# Fitting a nanobody to a charged coiled coil

A helical surface crowded with aspartate, glutamate, lysine and arginine poses an awkward chemical problem. Its charged groups are comfortable in water, and a binder that covers them must replace the hydrogen bonds they lose. Our target, a coiled coil domain-containing protein from Chromatiales, presents such a surface.

The target sequence, possibly one domain of the protein: MNDTSARERFIASTKERLDQLNAEIDKLEARADEVRAESRRKLDAQREEMQQRRDELEKKLREVRAASEAQFDKLKLEAEHAWKAFRNSVNYFRSHFK

The starting nanobody: EVQLVESGGGLVRAGGSLRLSCAASLRDFEGTSFAIGWFRQDPGKEREFVAAIYWSSGITSYPDSVKGRFTISKDNARNAVYLQMNNLKPEDTAVYYCAVRRYGGTRAEYYQYWGQGTQVTVSS

Computed backbone of the complex, before any changes:
Amino acid sequence: MNDTSARERFIASTKERLDQLNAEIDKLEARADEVRAESRRKLDAQREEMQQRRDELEKKLREVRAASEAQFDKLKLEAEHAWKAFRNSVNYFRSHFK
Amino acid sequence: EVQLVESGGGLVRAGGSLRLSCAASLRDFEGTSFAIGWFRQDPGKEREFVAAIYWSSGITSYPDSVKGRFTISKDNARNAVYLQMNNLKPEDTAVYYCAVRRYGGTRAEYYQYWGQGTQVTVSS
């Protein structure tokens, strides 16, 4: 067994968490009629923000997969920051719902 | 390039069952999170979300209109997704489309690649 398994486990774990957050977005979108009145005009901008943060995270995961072992720790940290940014954008999106 | 090919549509009596299949070329999805879903469409209407499954986790999503009657599943070895449709009603008559998205949400505009569709007709 080589040391690349830590990288593979990190990527797999992060993809599972990404699936979980995306499924939460599915549940929120099913409640579209429960959006706060003052937030309805903002929903499309918030969807775009979540999509941008998700795209940034996926780019970082591809960089982690392609990384040398010397680069892995730095790129893993960057991917964790991108993950937190995506999670925060989902939490903000959720706040628009009653 | 992503290719999606639906099969399994046909004519069935109300109360019957059908199983739709979606063969997907997933070569371009290395290292990414995505979902494969089913939509249906009557002529002149917008496409309606029916089901989705997240490829890595197997998490599924359904609207209330089909929950309990339709089941989405996947076969990783064959790069295929299935929609088991039970207790079919005439209002389930539509063209059914397989589609792929990377983003969360059930809206059709989030889906980037679409198959050509398979007709399901449920007679009374």

Residues are numbered sequentially along each chain, without an antibody scheme. None of these nanobodies has been made or assayed, so every structure and outcome is a prediction. Each step alters the baseline, the best design so far.

## CDR2 and CDR3 along the acidic helix

Step 1, S57N in CDR2, ranks worse than the starting design. The serine lies against target D19 and hydrogen bonds to it through both side chain and backbone. With asparagine, the model finds no reliable placement for the nanobody. The longer amide may not fit this short-range arrangement.

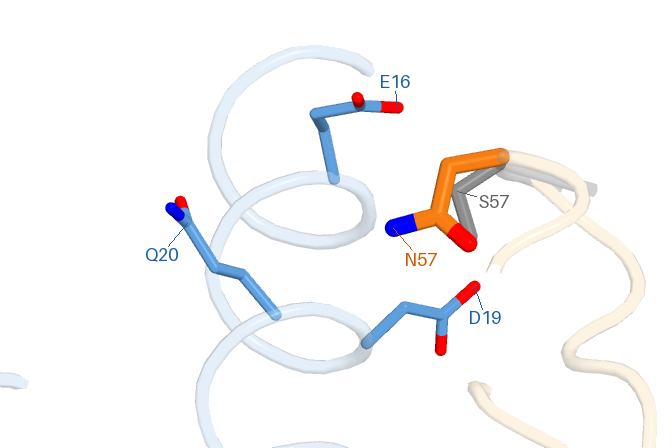
S57N near target E16, D19 and Q20, with the old side chain gray, the new one orange and target residues blue. These views use one predicted model apiece and draw its polar contacts as dashes; only those that persist from model to model count as bonds in the text.

Step 2 combines F34Y in CDR1 with Y54N and S56H in CDR2 and is predicted to bind worse, with no clear pose. F34 and S56 only graze the target. Y54, however, covers target D19, N22, A23 and D26, hydrogen bonding to D26 and the N22 backbone. Losing that broad ring is the likeliest cost, though the changes are not separated.

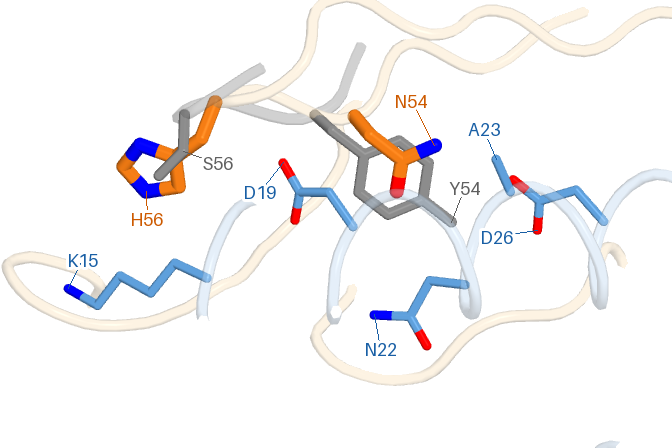
Y54N and S56H with target K15, D19, N22, A23 and D26.

In step 3, G105S in CDR3 ranks worse. The glycine's backbone hydrogen bonds to target D26, while the serine variant has no dependable pose. Glycine can adopt backbone angles that other residues resist, which this loop may need.

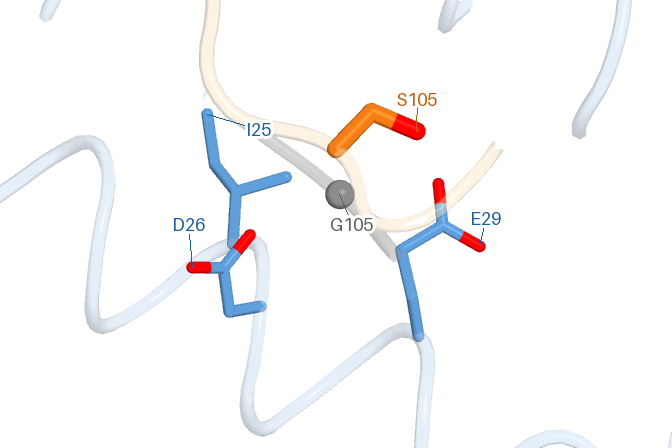
G105S beside target I25, D26 and E29.

Step 4, Y54L with W55F, is less likely to bind, by the model, and its placement is uncertain. W55 only brushes target D19. Leucine at 54 keeps some hydrophobic bulk but lacks tyrosine's flat face and hydroxyl, a plausible weakness against this polar helix.

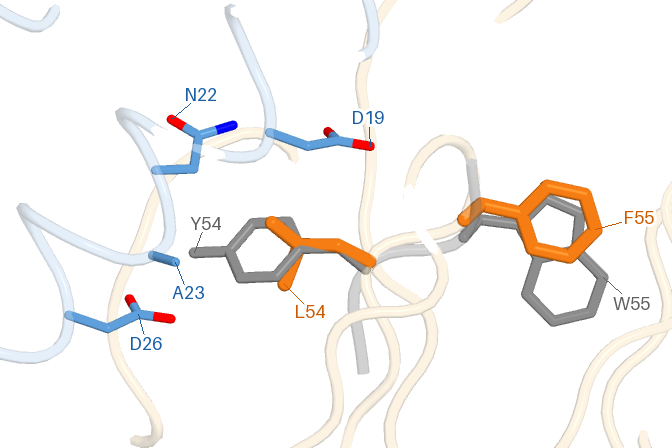
Y54L and W55F with target D19, N22, A23 and D26.

G104R, step 5, also ranks worse and yields no trustworthy pose. This CDR3 glycine makes a backbone hydrogen bond to target N22, an approach that may leave little room for arginine. The starting design remains the baseline.

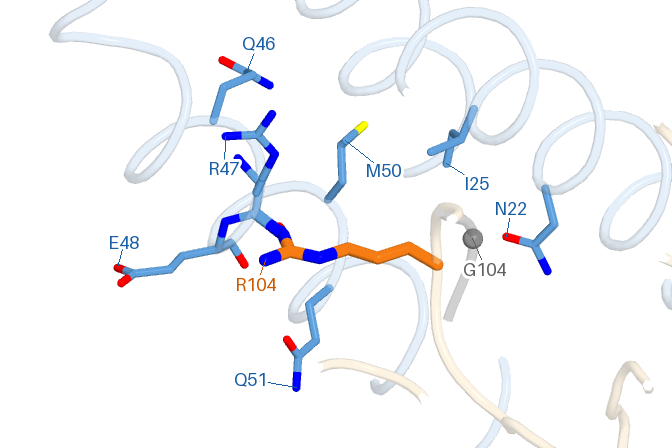
G104R among target N22, I25, Q46, R47, E48, M50 and Q51.

## CDR1 and the loops beside it

Step 6, T32I in CDR1, is predicted to bind better. Threonine only skims target K15 and E58, whereas isoleucine rests against both and adds a backbone hydrogen bond to E58. Charged side chains have nonpolar stems, which probably suit the larger hydrocarbon. Elsewhere, binder S61 gains a hydrogen bond to target D26, and binder R102 a salt bridge to target D55. T32I joins the baseline.

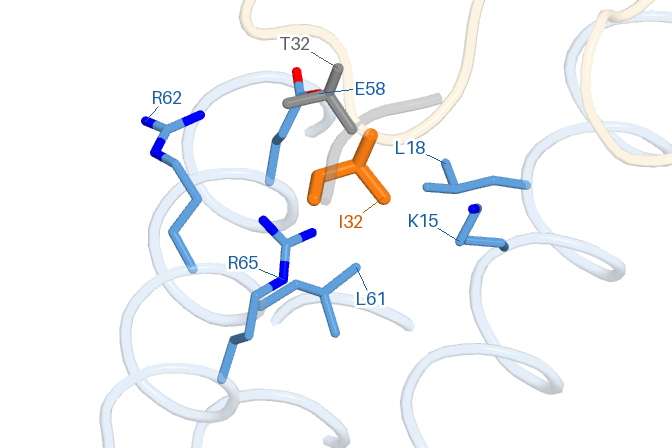
T32I with target K15, L18, E58, L61, R62 and R65.

Step 7 pairs S57I with R107Q in CDR3 and ranks far worse, without a credible pose. Glutamine removes a positive charge close to target R47, which should relieve repulsion. Isoleucine, though, removes the hydroxyl that bonds to target D19. Given step 1, position 57 is the stronger suspect.

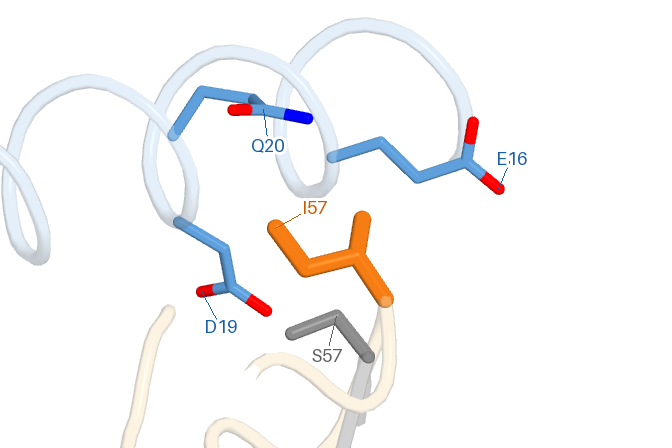
S57I near target E16, D19 and Q20.

Step 8, G31L in CDR1, ranks about the same and is not kept. Glycine makes glancing contact with target E58, and leucine adds only an equally faint touch on R62. The extra bulk apparently finds little to hold.

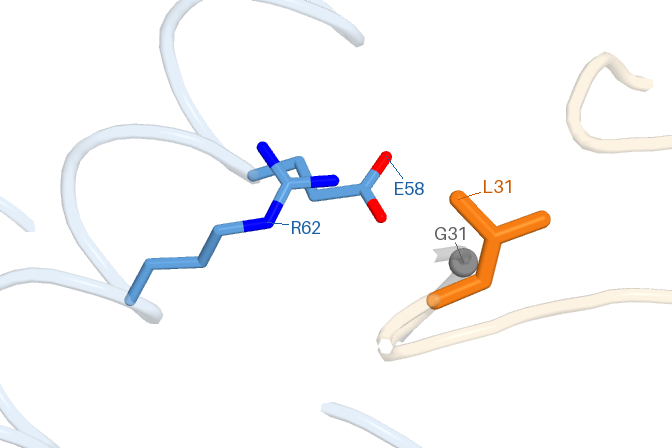
G31L beside target E58 and R62.

In step 9, S33Y with G105R is predicted to bind far worse. S33 contacts target L18 and hydrogen bonds to D19 and, through backbone, R54. Tyrosine spreads over target L18, N22, R54 and E58 but makes neither bond. Arginine at 105 gives up the bond to target D26 for a slight brush with E29, and binder S61 loses its D26 bond too. Both bulky replacements may crowd the interface.

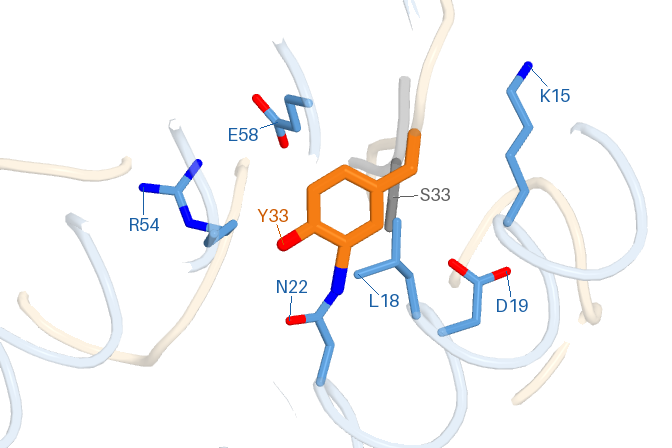
S33Y with target K15, L18, D19, N22, R54 and E58.

Step 10 brings F34L, G105S and T106Y, and ranks worse. L34 has no stable contact. T106 sits against target D26, while tyrosine reaches N22, I25, D26 and R54, hydrogen bonding to N22 and R54. Despite this and other gains, backbone bonds disappear at binder positions 33, 57, 102 and 105. G105S already hurts alone, so tyrosine's own effect is unknown.

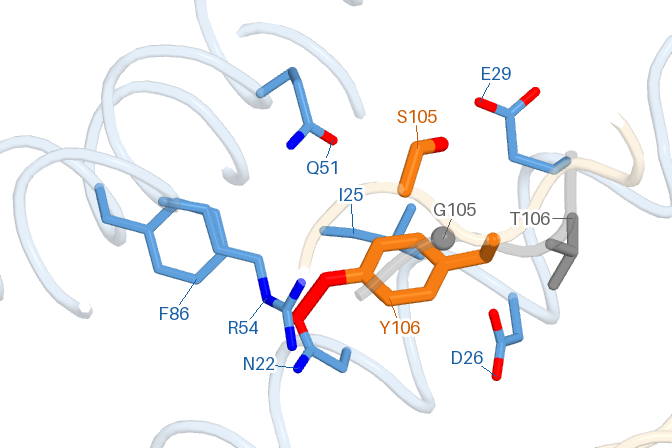
T106Y and G105S with target N22, I25, D26, E29, Q51, R54 and F86, the old binder overlaid on the new pose.

Step 11, I32G with I59F, is far less likely to bind, by the model, and no convincing pose emerges. Glycine removes the side chain that helps in step 6. In CDR2, phenylalanine puts a rigid ring where isoleucine fits against target D19 and Q20. Either could be responsible.

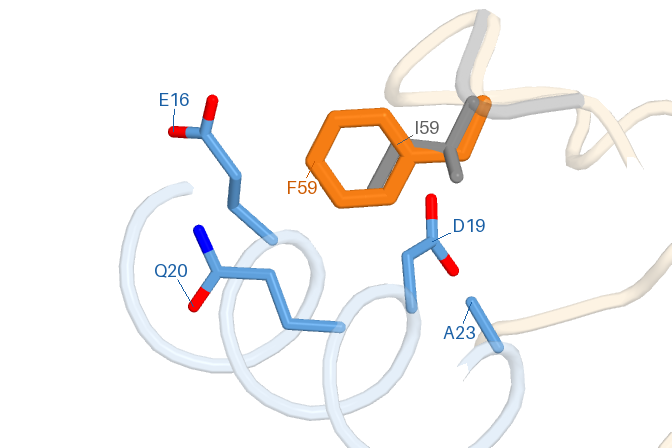
I59F near target E16, D19, Q20 and A23.

Step 12 combines E30D, S33G and T106S and ranks better. E30 in CDR1 only grazes target E58 and R62, but the shorter aspartate forms a salt bridge with R62. G33 gives up serine's hydrogen bonds, and S106 leaves target D26. Meanwhile, binder I32 reaches target R65, framework F49 meets target D26, and binder S61 meets target A23. Binder R102 loses its bonds to target R54 and D55, but also its repulsion from R54. Smaller side chains may let the surfaces settle together, and all three are carried forward.

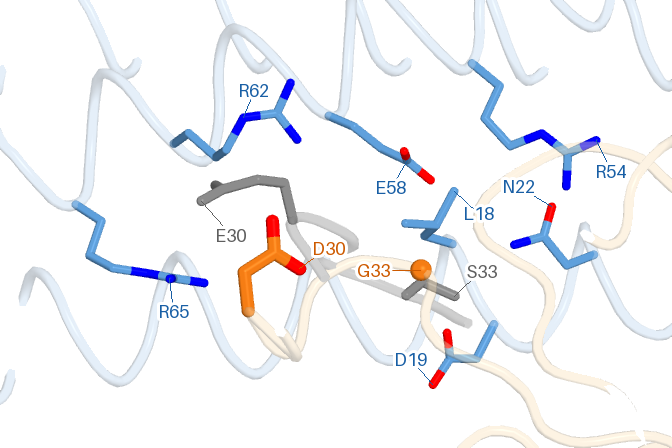
S33G and E30D with target L18, D19, N22, R54, E58, R62 and R65.

## CDR2 between D19 and D26

Y54D, step 13, ranks far worse, and the model cannot place it with confidence. It trades the ring and its two hydrogen bonds for a negative charge near target D19 and D26. Lost coverage and repulsion probably both contribute.

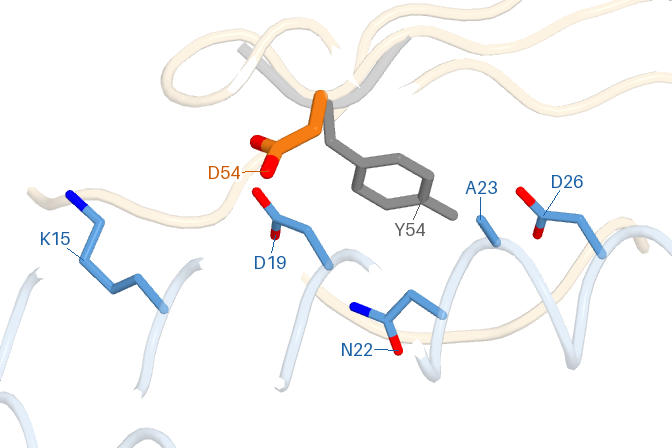
Y54D with target K15, D19, N22, A23 and D26, the variant overlaid on the earlier pose.

Step 14, T60D, is predicted to bind worse. Both residues make only marginal contact with target A23, and binder Y110 even gains a hydrogen bond to target Q51. The contacts do not explain the decline.

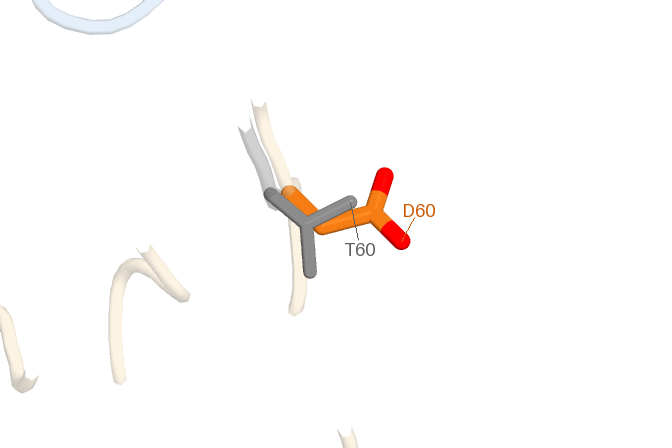
T60D, with no target residue close enough to draw.

Step 15, Y54F with S57V, ranks worse. Phenylalanine still covers target D19, N22 and A23, and valine lies against target E16 and D19, but both positions lose their hydrogen bonds. The pose shifts: binder G33 and R102 gain backbone bonds to target R54, while binder F49 and S61 lose their packing contacts. The pair suggests that shape alone cannot replace hydroxyls beside these aspartates.

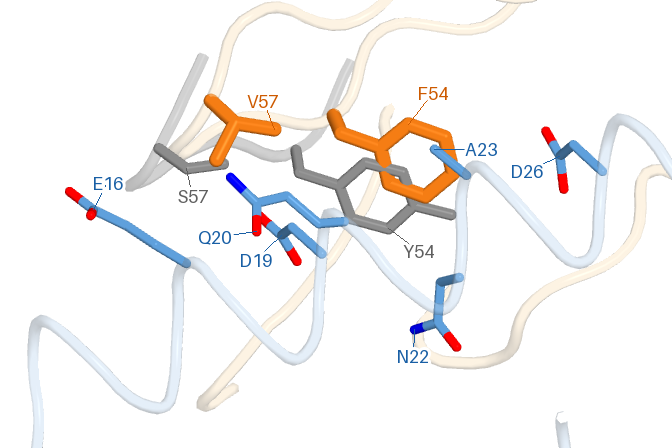
Y54F and S57V with target E16, D19, Q20, N22, A23 and D26.

## The flanks of CDR3 and CDR1

Step 16, R107L with A108R in CDR3, is more likely to bind, by the model. Position 107 stays peripheral, trading a light touch on target D44 for one on D55. A108 has no lasting contact, whereas arginine forms a salt bridge with target E48. Binder I32 also gains a backbone bond to target R62. Moving the charge to a spot with a partner may explain the gain, and both changes enter the baseline.

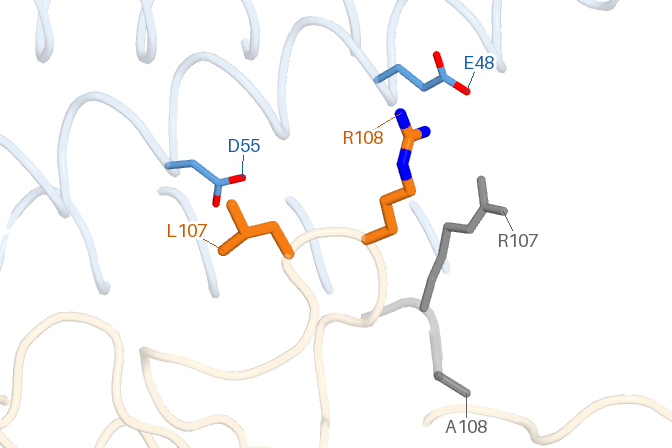
R107L and A108R with target E48 and D55, the old binder overlaid on the new pose.

In step 17, G31L with G105S ranks far worse. G31 only brushes target K15, while leucine now leans on R62 and R65. The pose shifts, and binder I32 loses target K15, L61 and its bond to R62. Neither residue at 105 holds a contact, so any cost there may come from loop shape. Since G31L is neutral on an earlier baseline, the blame remains unclear.

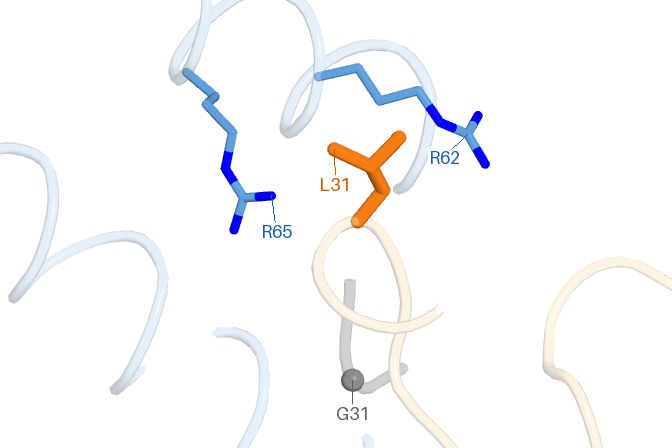
G31L with target R62 and R65, the old binder overlaid on the new pose.

Step 18, F29Y in CDR1, leaves predicted binding essentially unchanged. Neither ring engages the target consistently, so the hydroxyl seems to lack a partner. Binder L107 picks up a contact with target Q51, but the baseline stays.

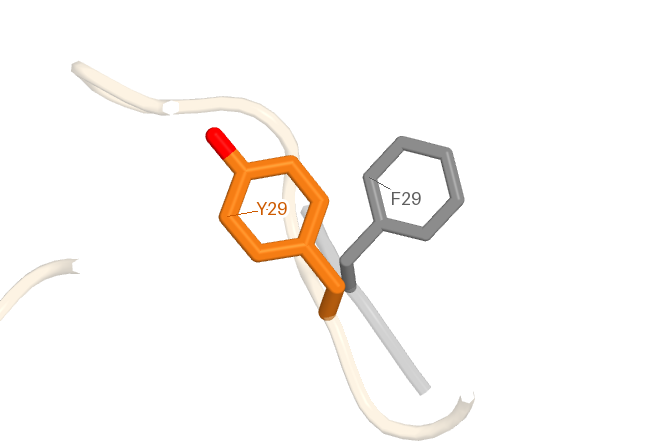
F29Y, with no target residue near enough to draw.

## What this target wants

The best design comes from step 16 and carries E30D, T32I, S33G, T106S, R107L and A108R. It ranks far better than the start, with a confidently predicted interface.

Its sequence: EVQLVESGGGLVRAGGSLRLSCAASLRDFDGIGFAIGWFRQDPGKEREFVAAIYWSSGITSYPDSVKGRFTISKDNARNAVYLQMNNLKPEDTAVYYCAVRRYGGSLREYYQYWGQGTQVTVSS

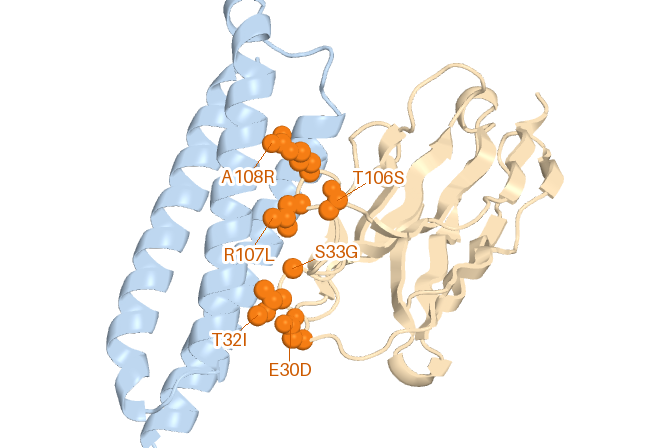
The final complex, target pale blue and binder pale orange, with side chains that differ from the start as orange spheres.

Along the target's D19 to D26 stretch, the predictions favor close contact combined with hydroxyls: binder Y54 bonding to N22 and D26, S57 to D19, and S61 to D26, with I59 and F49 adding nonpolar cover. In CDR1 they favor a branched hydrophobic residue at 32, against target K15, E58, L61 and R62.

Around these, the favored design pairs opposite charges: binder D30 with target R62 and R65, R101 with target E58 despite nearby R54, and R108 with target E48. Binder Y103 lies against target R62, while Y110 meets target R54 and bonds to N22.

The predictions favor keeping glycine at binder positions 104 and 105 and, less certainly, a small residue at 33. They disfavor replacing Y54 or S57, adding negative charge at 54 or 60, and adding bulk that gains contacts at the expense of existing hydrogen bonds.